Scientist: The target is a bacterial DUF3806 domain-containing protein: MKTHVEFRSDKFPPYEGEEEEINPDLLGKRLAEYLEQKLNAEGIETGEMNPEDWGWVLPIKNDSFSLWIGCGHYQEYSDGYLCFVIPSKPVIRRFFKKIDTTQKVSRITDALDNIFTSDPDIRNVRWWDESEVNL

The starting binder is a nanobody: DVQLQESGGGSVQAGGSLTLSCTASGLSSNFEIMGWYRQAPGKERELIATILAARVITYKDSVQGRFIITRDNTGDNTKSTVTLQMNRLKPEDTAVYYCNTFDVREYEYTWGQGTRVTVSS

Structure prediction before any mutation:
Amino acid sequence: MKTHVEFRSDKFPPYEGEEEEINPDLLGKRLAEYLEQKLNAEGIETGEMNPEDWGWVLPIKNDSFSLWIGCGHYQEYSDGYLCFVIPSKPVIRRFFKKIDTTQKVSRITDALDNIFTSDPDIRNVRWWDESEVNL
Amino acid sequence: DVQLQESGGGSVQAGGSLTLSCTASGLSSNFEIMGWYRQAPGKERELIATILAARVITYKDSVQGRFIITRDNTGDNTKSTVTLQMNRLKPEDTAVYYCNTFDVREYEYTWGQGTRVTVSS
Repeated sequence: MKTHVEFRSDKFPPYEGEEEEINPDLLGKRLAEYLEQKLNAEGIETGEMNPEDWGWVLPIKNDSFSLWIGCGHYQEYSDGYLCFVIPSKPVIRRFFKKIDTTQKVSRITDALDNIFTSDPDIRNVRWWDESEVNL
Repeated sequence: DVQLQESGGGSVQAGGSLTLSCTASGLSSNFEIMGWYRQAPGKERELIATILAARVITYKDSVQGRFIITRDNTGDNTKSTVTLQMNRLKPEDTAVYYCNTFDVREYEYTWGQGTRVTVSS
């Protein structure tokens, strides 16, 4: 199950005045806002975005299990970004049950692929192999 | 169930090098973000480096080019060792160094106990 996607874009510069507090350059805030807009426009309801020390978290409304998108930045490229969908495993455990995640996760990853590949300002869209995720 | 153990702290003269190590166990996935922070006396704790899946690395500007973070996830997906190679150390690098992980399963940070680094002139 592919859950990590990298790409290049100049669309997501850091915001002025907020970039120095928790997340250097506030990396991923504009990207998370962009995805929030695009996903809701496709009928995928999101929750409130949260900053983290490594990027931004965009929760996805889901009654069955916690579902969210992480947005990060490649330091090696000023225009390089990574998004990843959690859960990354096809089956998770909750209490004493196994829960299949594949349908809900694939809906999100398919939406991300469509969003990124349809935008001419987003370049070099690449989904990671499982070997790049599972070390 | 994530458990973190730092090691490698000590005293060194300015210009010297130290290698810090953080052994993490009980990791829930390869996606966990691990980082190094430091806290100098009388200062707030600051992030100095992060590493995601052994591949996506970020450094604070003041350590970029001098510090190198690496992560070894080989063999067991529930274990990882993160190393911070600190080169060309300055007295301003004197601090307690903490490693942490962001556990995507529990959606929370786990912190080590810290290891002290002292850099003398």

Numbering each chain sequentially, how does the binder sit?

Colleague: The structures and binding effects here are all computed, not measured. In CDR1, binder F31 rests against target H4 and V133. CDR2 covers target Y74, L82, F84 and W128. CDR3 meets target W54, W68 and I86, with its Y107 and Y109 hydrogen bonding to target E52. Framework Y37 hydrogen bonds to target D53.

Scientist: The first candidate changes F31 along with binder L52, which touches target L82 and F84, A53, which touches target W128, and I57, which grazes target Q75. True or false: F31W+L52I+A53S+I57L would boost affinity.

Colleague: True, predicted affinity goes up, and this becomes the parent sequence. The pose shifts. W31 adds target S88, W128, D129 and E130 to its contacts, S53 hydrogen bonds to the target V133 backbone, and L57 meets target Y74. I52 keeps target L82 but loses F84. The broader ring and new hydrogen bond may help, though their contributions aren't separated here.

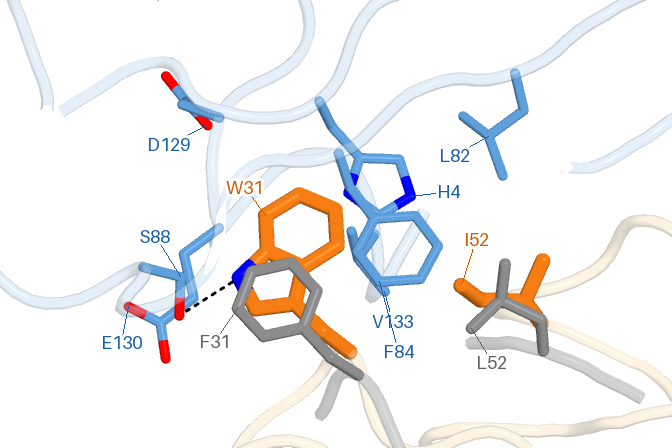
F31W and L52I are shown with target H4, L82, F84 and V133, with old side chains gray, new ones orange and target residues blue. These views use one predicted model apiece and draw its polar contacts as dashes; the description keeps to bonds found in a majority of the models.

Scientist: Binder L57 now lies against target Y74. Judge the L57I variant: does binding drop?

Colleague: Yes, predicted binding drops. I57 only brushes target Q75. Isoleucine branches closer to the backbone than leucine, which probably suits this spot less well.

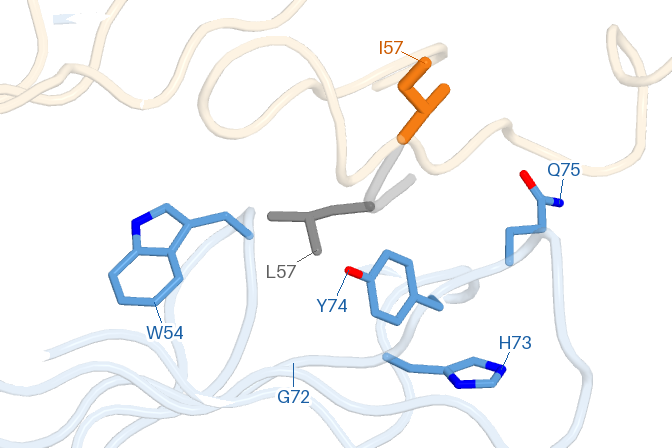
L57I is shown with target H73, Y74 and Q75.

Scientist: Binder N30 touches target V133, and W31 spans the patch around target H4 and W128. I'm curious whether N30R+W31N holds the target more firmly than the parent sequence does.

Colleague: No, less firmly, by prediction. R30 hardly reaches target E130, and N31 has no lasting contact. Losing the ring's packing may matter, but either substitution could be responsible.

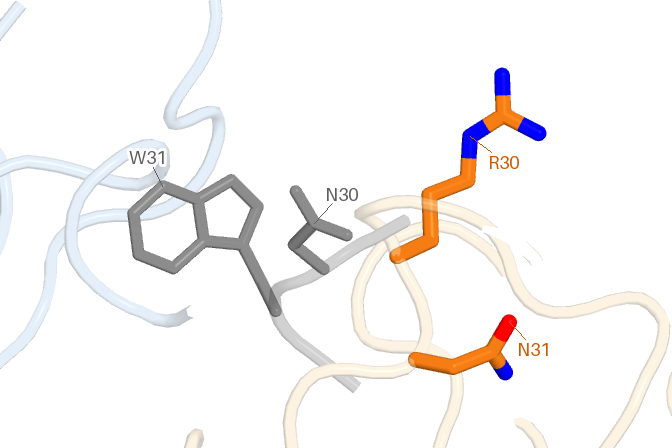
N30R+W31N is shown with the old binder laid onto the new pose and no target residue close enough to draw.

Scientist: Take binder W31 alone, on that same patch. Does W31L compromise recognition of the target?

Colleague: No, predicted recognition is essentially unaffected, although L31 makes no stable contact. Binder R55 gains packing on target W128, and binder F102 on target E52, which may compensate. The parent sequence keeps W31.

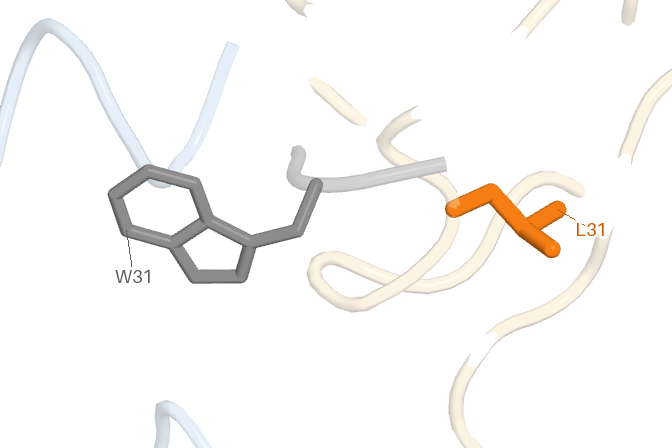
W31L is shown with the old binder overlaid on the new pose and no target residue within drawing distance.

Scientist: Back to binder L57, against target Y74. After L57A, how well does this binder bind?

Colleague: Less well than before, the prediction says. A57 loses touch with the target and the pose shifts. A methyl group is probably too short to replace leucine's packing.

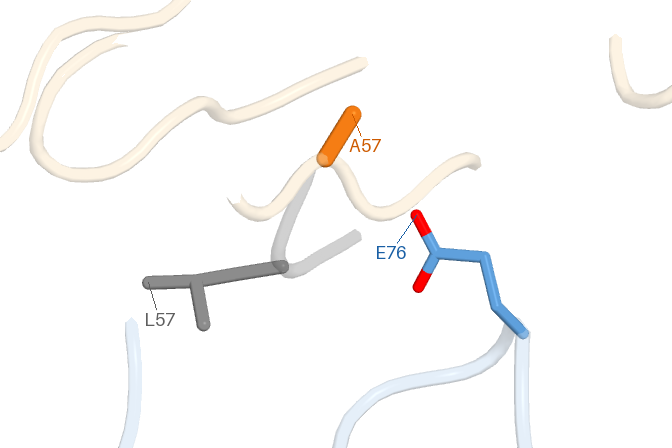
L57A is shown near target E76, with the old binder laid onto the new pose.

Scientist: Binder W31 covers its patch, F102 touches target W54, V104 touches target W68 and I86, and R105 skims target I86 and K89. True or false: W31T+F102Y+V104I+R105K would boost affinity.

Colleague: False; predicted affinity falls sharply. Y102 gains a hydrogen bond to target E52 and I104 keeps valine's partners, but T31 and K105 make no lasting contact. The pose shifts, and CDR2 loses contacts with target Y74, Q75 and L82. That disruption may explain the loss, but no single substitution can be blamed.

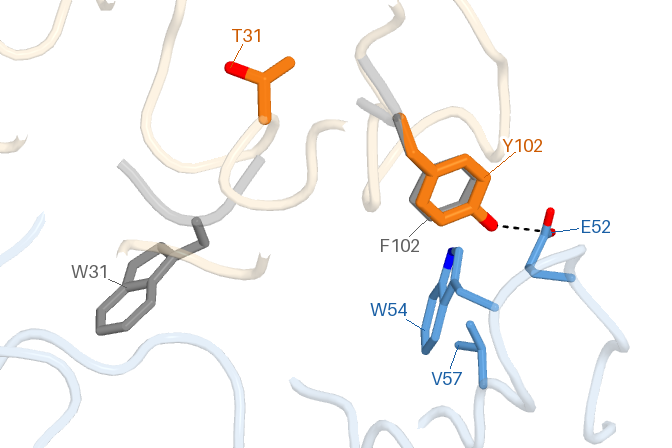
W31T and F102Y are shown with target E52, W54 and V57, with the old binder overlaid on the new pose.

Scientist: Binder R105 still only skims target I86 and K89. Judge the R105E variant: does binding drop?

Colleague: No, predicted binding climbs, and E105 joins the parent sequence. It settles against target I86 and K89 and hydrogen bonds to both the side chain and backbone of target S88. A carboxylate can accept those bonds, and probably suits the neighboring lysine better than another positive charge does.

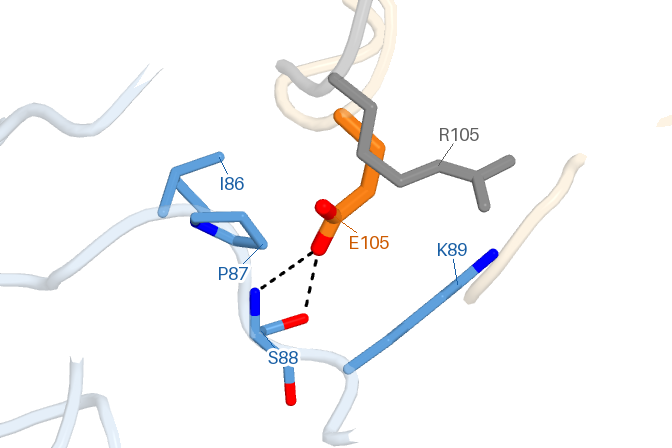
R105E is shown with target I86, P87, S88 and K89.

Scientist: Binder A54 touches target L135. Binder R55 contacts target Y74 and W128 and forms salt bridges with target E6 and E132, but sits near target R126. I'm curious whether A54I+R55E binds more firmly.

Colleague: No, about as firmly in the prediction, so neither is kept. I54 meets target W128, while E55 lies against target Y74 and Y77, loses the salt bridges and approaches the like charge of target E76. New CDR1 contacts with target E130 may offset those costs.

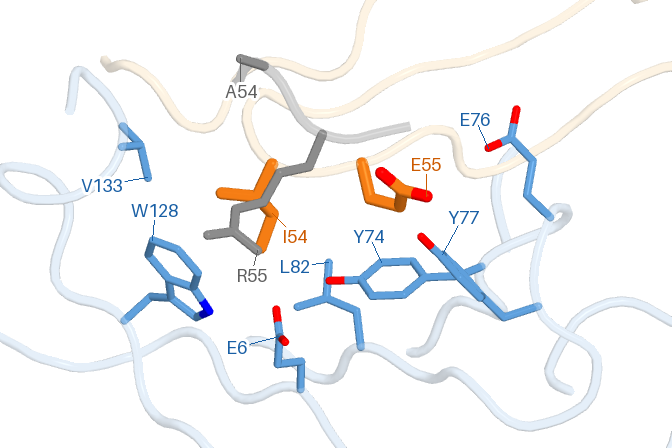
A54I+R55E is shown with target E6, Y74, E76, Y77 and W128.

Scientist: Binder T50 has no regular partner, while S53 hydrogen bonds to the target backbone at E132 and V133. Does T50I+S53A compromise recognition?

Colleague: No, modelled recognition is about the same, and the parent sequence stays. I50 gains packing against target D53 and W54, while A53, lacking a hydroxyl, loses those bonds. The gain and loss may cancel.

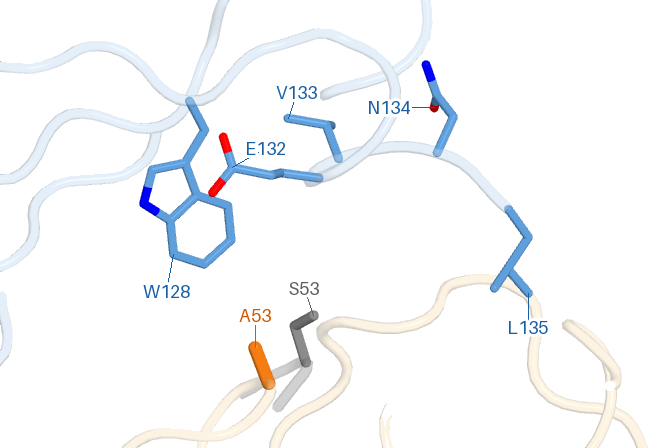
S53A is shown with target W128, E132 and V133.

Scientist: Binder W31 now touches target H4, W128 and V133, and T58 grazes target D25, H73 and Q75. After W31F+T58N, how well does this candidate bind?

Colleague: It is expected to bind about as well as before, and isn't carried forward. F31 covers the same residues plus target S88 and E130, and N58 hydrogen bonds to the target D53 backbone. The smaller ring seems adequate in this combination.

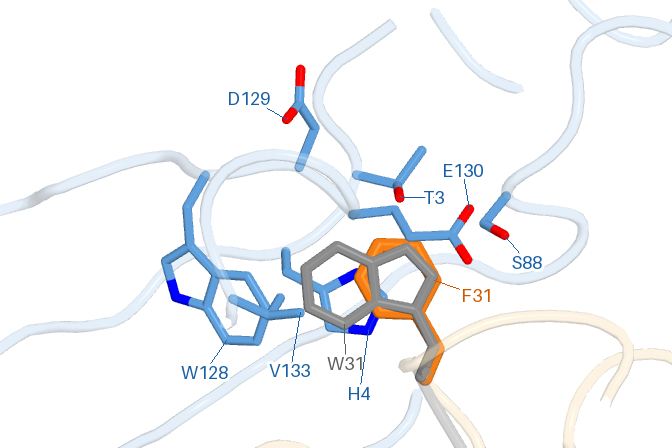
W31F is shown with target H4, S88, W128, E130 and V133.

Scientist: Binder N30 touches target V133, and L57 now pairs backbone to backbone with target Q75. True or false: N30I+L57Q would boost affinity.

Colleague: True, predicted affinity rises, and both enter the parent sequence. Q57 keeps the pairing and adds hydrogen bonds to the target backbone at W54 and H73. I30 and W31 both rest on target E130. Glutamine's amide plausibly satisfies backbone groups that leucine cannot, though I30 may share the credit.

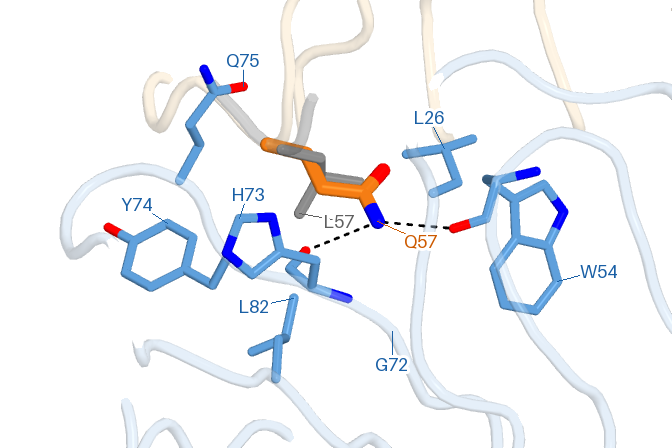
L57Q is shown with target W54, H73, Y74 and Q75.

Scientist: In this parent sequence, binder W31 contacts target H4, W128, E130 and V133. Judge the W31F variant: does binding drop?

Colleague: Yes, predicted binding drops steeply. F31 keeps target H4 and V133 and gains F84, but loses W128 and E130. Binder I30 also leaves target E130, and binder S53 leaves target V133. Since phenylalanine is tolerated alongside T58N in the earlier parent sequence, the need for tryptophan probably depends on the surrounding residues.

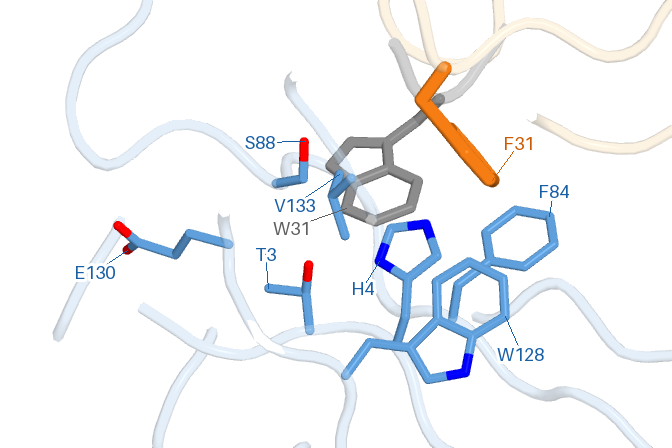
W31F is shown with target H4, F84, W128, E130 and V133.

Scientist: Binder E105 hydrogen bonds to target S88 and touches I86 and K89. I'm curious whether E105F leaves the target bound more firmly.

Colleague: No, far less firmly, as computed. F105 lies against target P87 and K89, but its ring cannot make the S88 hydrogen bonds. This loop appears to reward an acceptor over hydrophobic bulk.

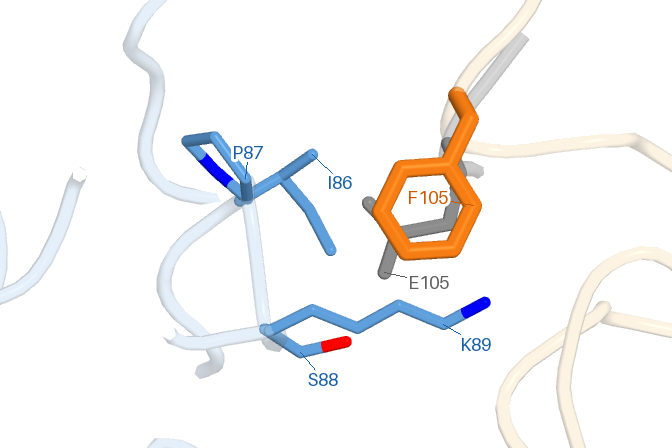
E105F is shown with target I86, P87, S88 and K89.

Scientist: Binder W31 still spans target H4, W128, E130 and V133. Does W31H compromise recognition?

Colleague: Yes, predicted recognition is badly compromised. H31 finds no stable partner, binder I30 leaves target E130, and binder A54 loses its backbone bond to target V133. The smaller, more polar ring probably cannot support this parent sequence's arrangement of contacts.

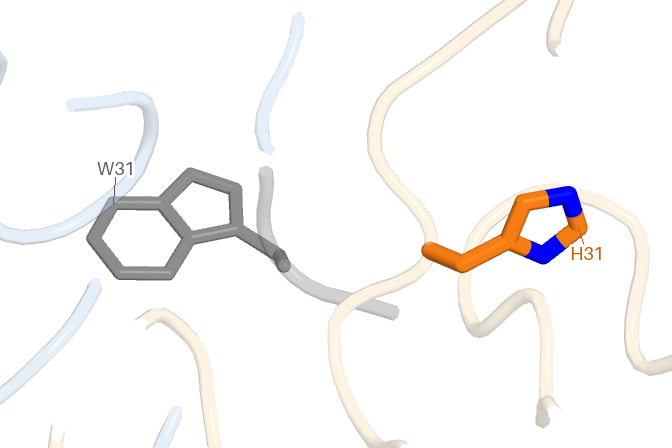
W31H is shown with the old binder laid onto the new pose and no target residue near enough to draw.

Scientist: Binder T58 now touches target L26. After T58I, how well does the binder bind?

Colleague: About as well as before, by prediction, so T58 stays. I58 touches target Q75 instead, apparently an even trade.

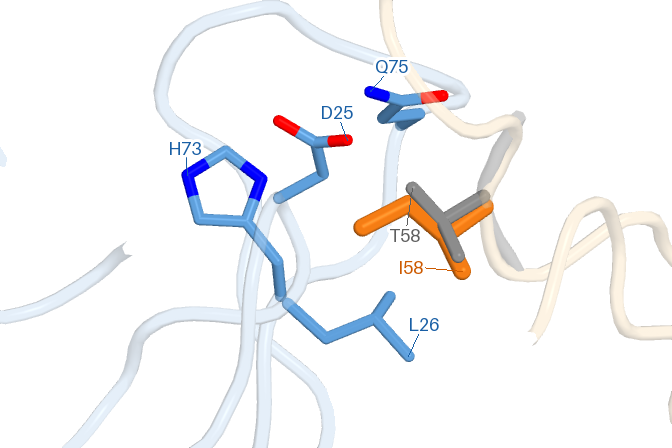
T58I is shown with target D25, L26, H73 and Q75.

Scientist: Binder Y107 hydrogen bonds to target E52 and lies against E52, V57 and W68. True or false: Y107F would boost affinity.

Colleague: False; predicted affinity stays level, and Y107 remains. F107 loses the hydrogen bond but keeps the packing, suggesting that the ring matters more than its hydroxyl.

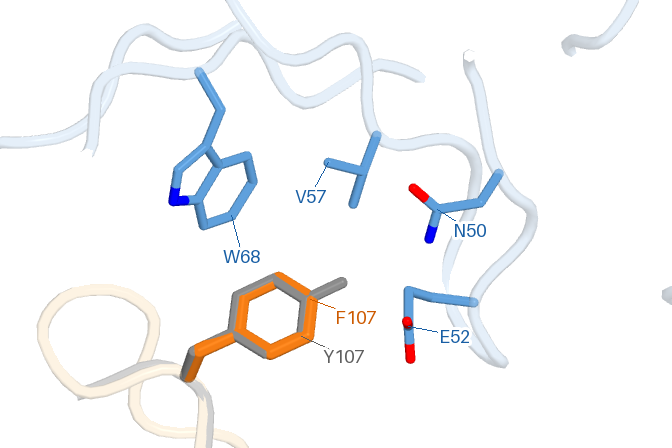
Y107F is shown with target N50, E52, V57 and W68.

Scientist: Binder Q57 hydrogen bonds to the target backbone at W54, H73 and Q75. Judge the Q57I variant: does binding drop?

Colleague: Yes, it is predicted to drop. I57 retains the backbone pairing with target Q75 but has no amide for W54 and H73, which supports a role for glutamine's side-chain bonds.

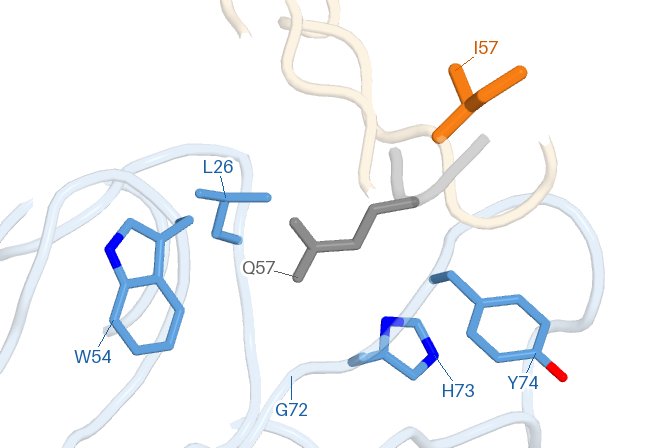
Q57I is shown with target L26, W54, H73 and Y74.

Scientist: Which design comes out best overall?

Colleague: The one carrying N30I+F31W+L52I+A53S+I57Q+R105E, which has a confidently modelled interface and is predicted to bind far better than the start: DVQLQESGGGSVQAGGSLTLSCTASGLSSIWEIMGWYRQAPGKERELIATIISARVQTYKDSVQGRFIITRDNTGDNTKSTVTLQMNRLKPEDTAVYYCNTFDVEEYEYTWGQGTRVTVSS

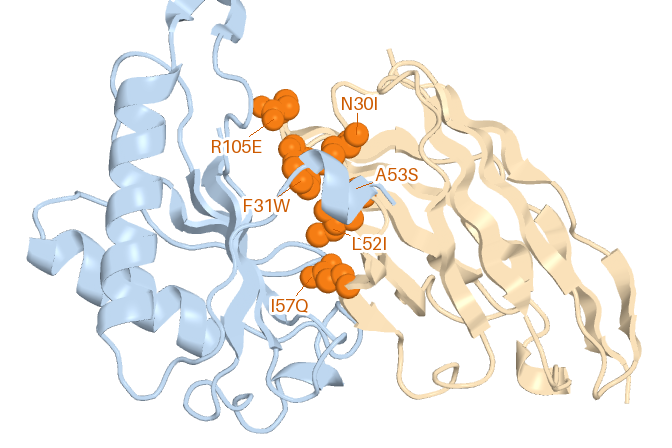
The final complex is shown with the target pale blue, the binder pale orange and side chains that differ from the start as orange spheres.

Scientist: What does this target want from a binder?

Colleague: The predictions favor polar side chains that reach the target's backbone: glutamate at binder position 105 for target S88, and glutamine at 57 for target W54 and H73. With I30 and Q57 present, they strongly favor tryptophan at 31, across target H4, W128, E130 and V133. Binder I30, I52 and S53 arrive in favorable combinations, but their individual worth is unresolved.

Binder F102, V104 and Y107 provide hydrophobic cover for target W54, W68 and I86, and phenylalanine serves about as well at 107. Position 58 also tolerates change. The predictions disfavor isoleucine or alanine at 57, arginine or phenylalanine at 105 and, in the final setting, a smaller ring at 31.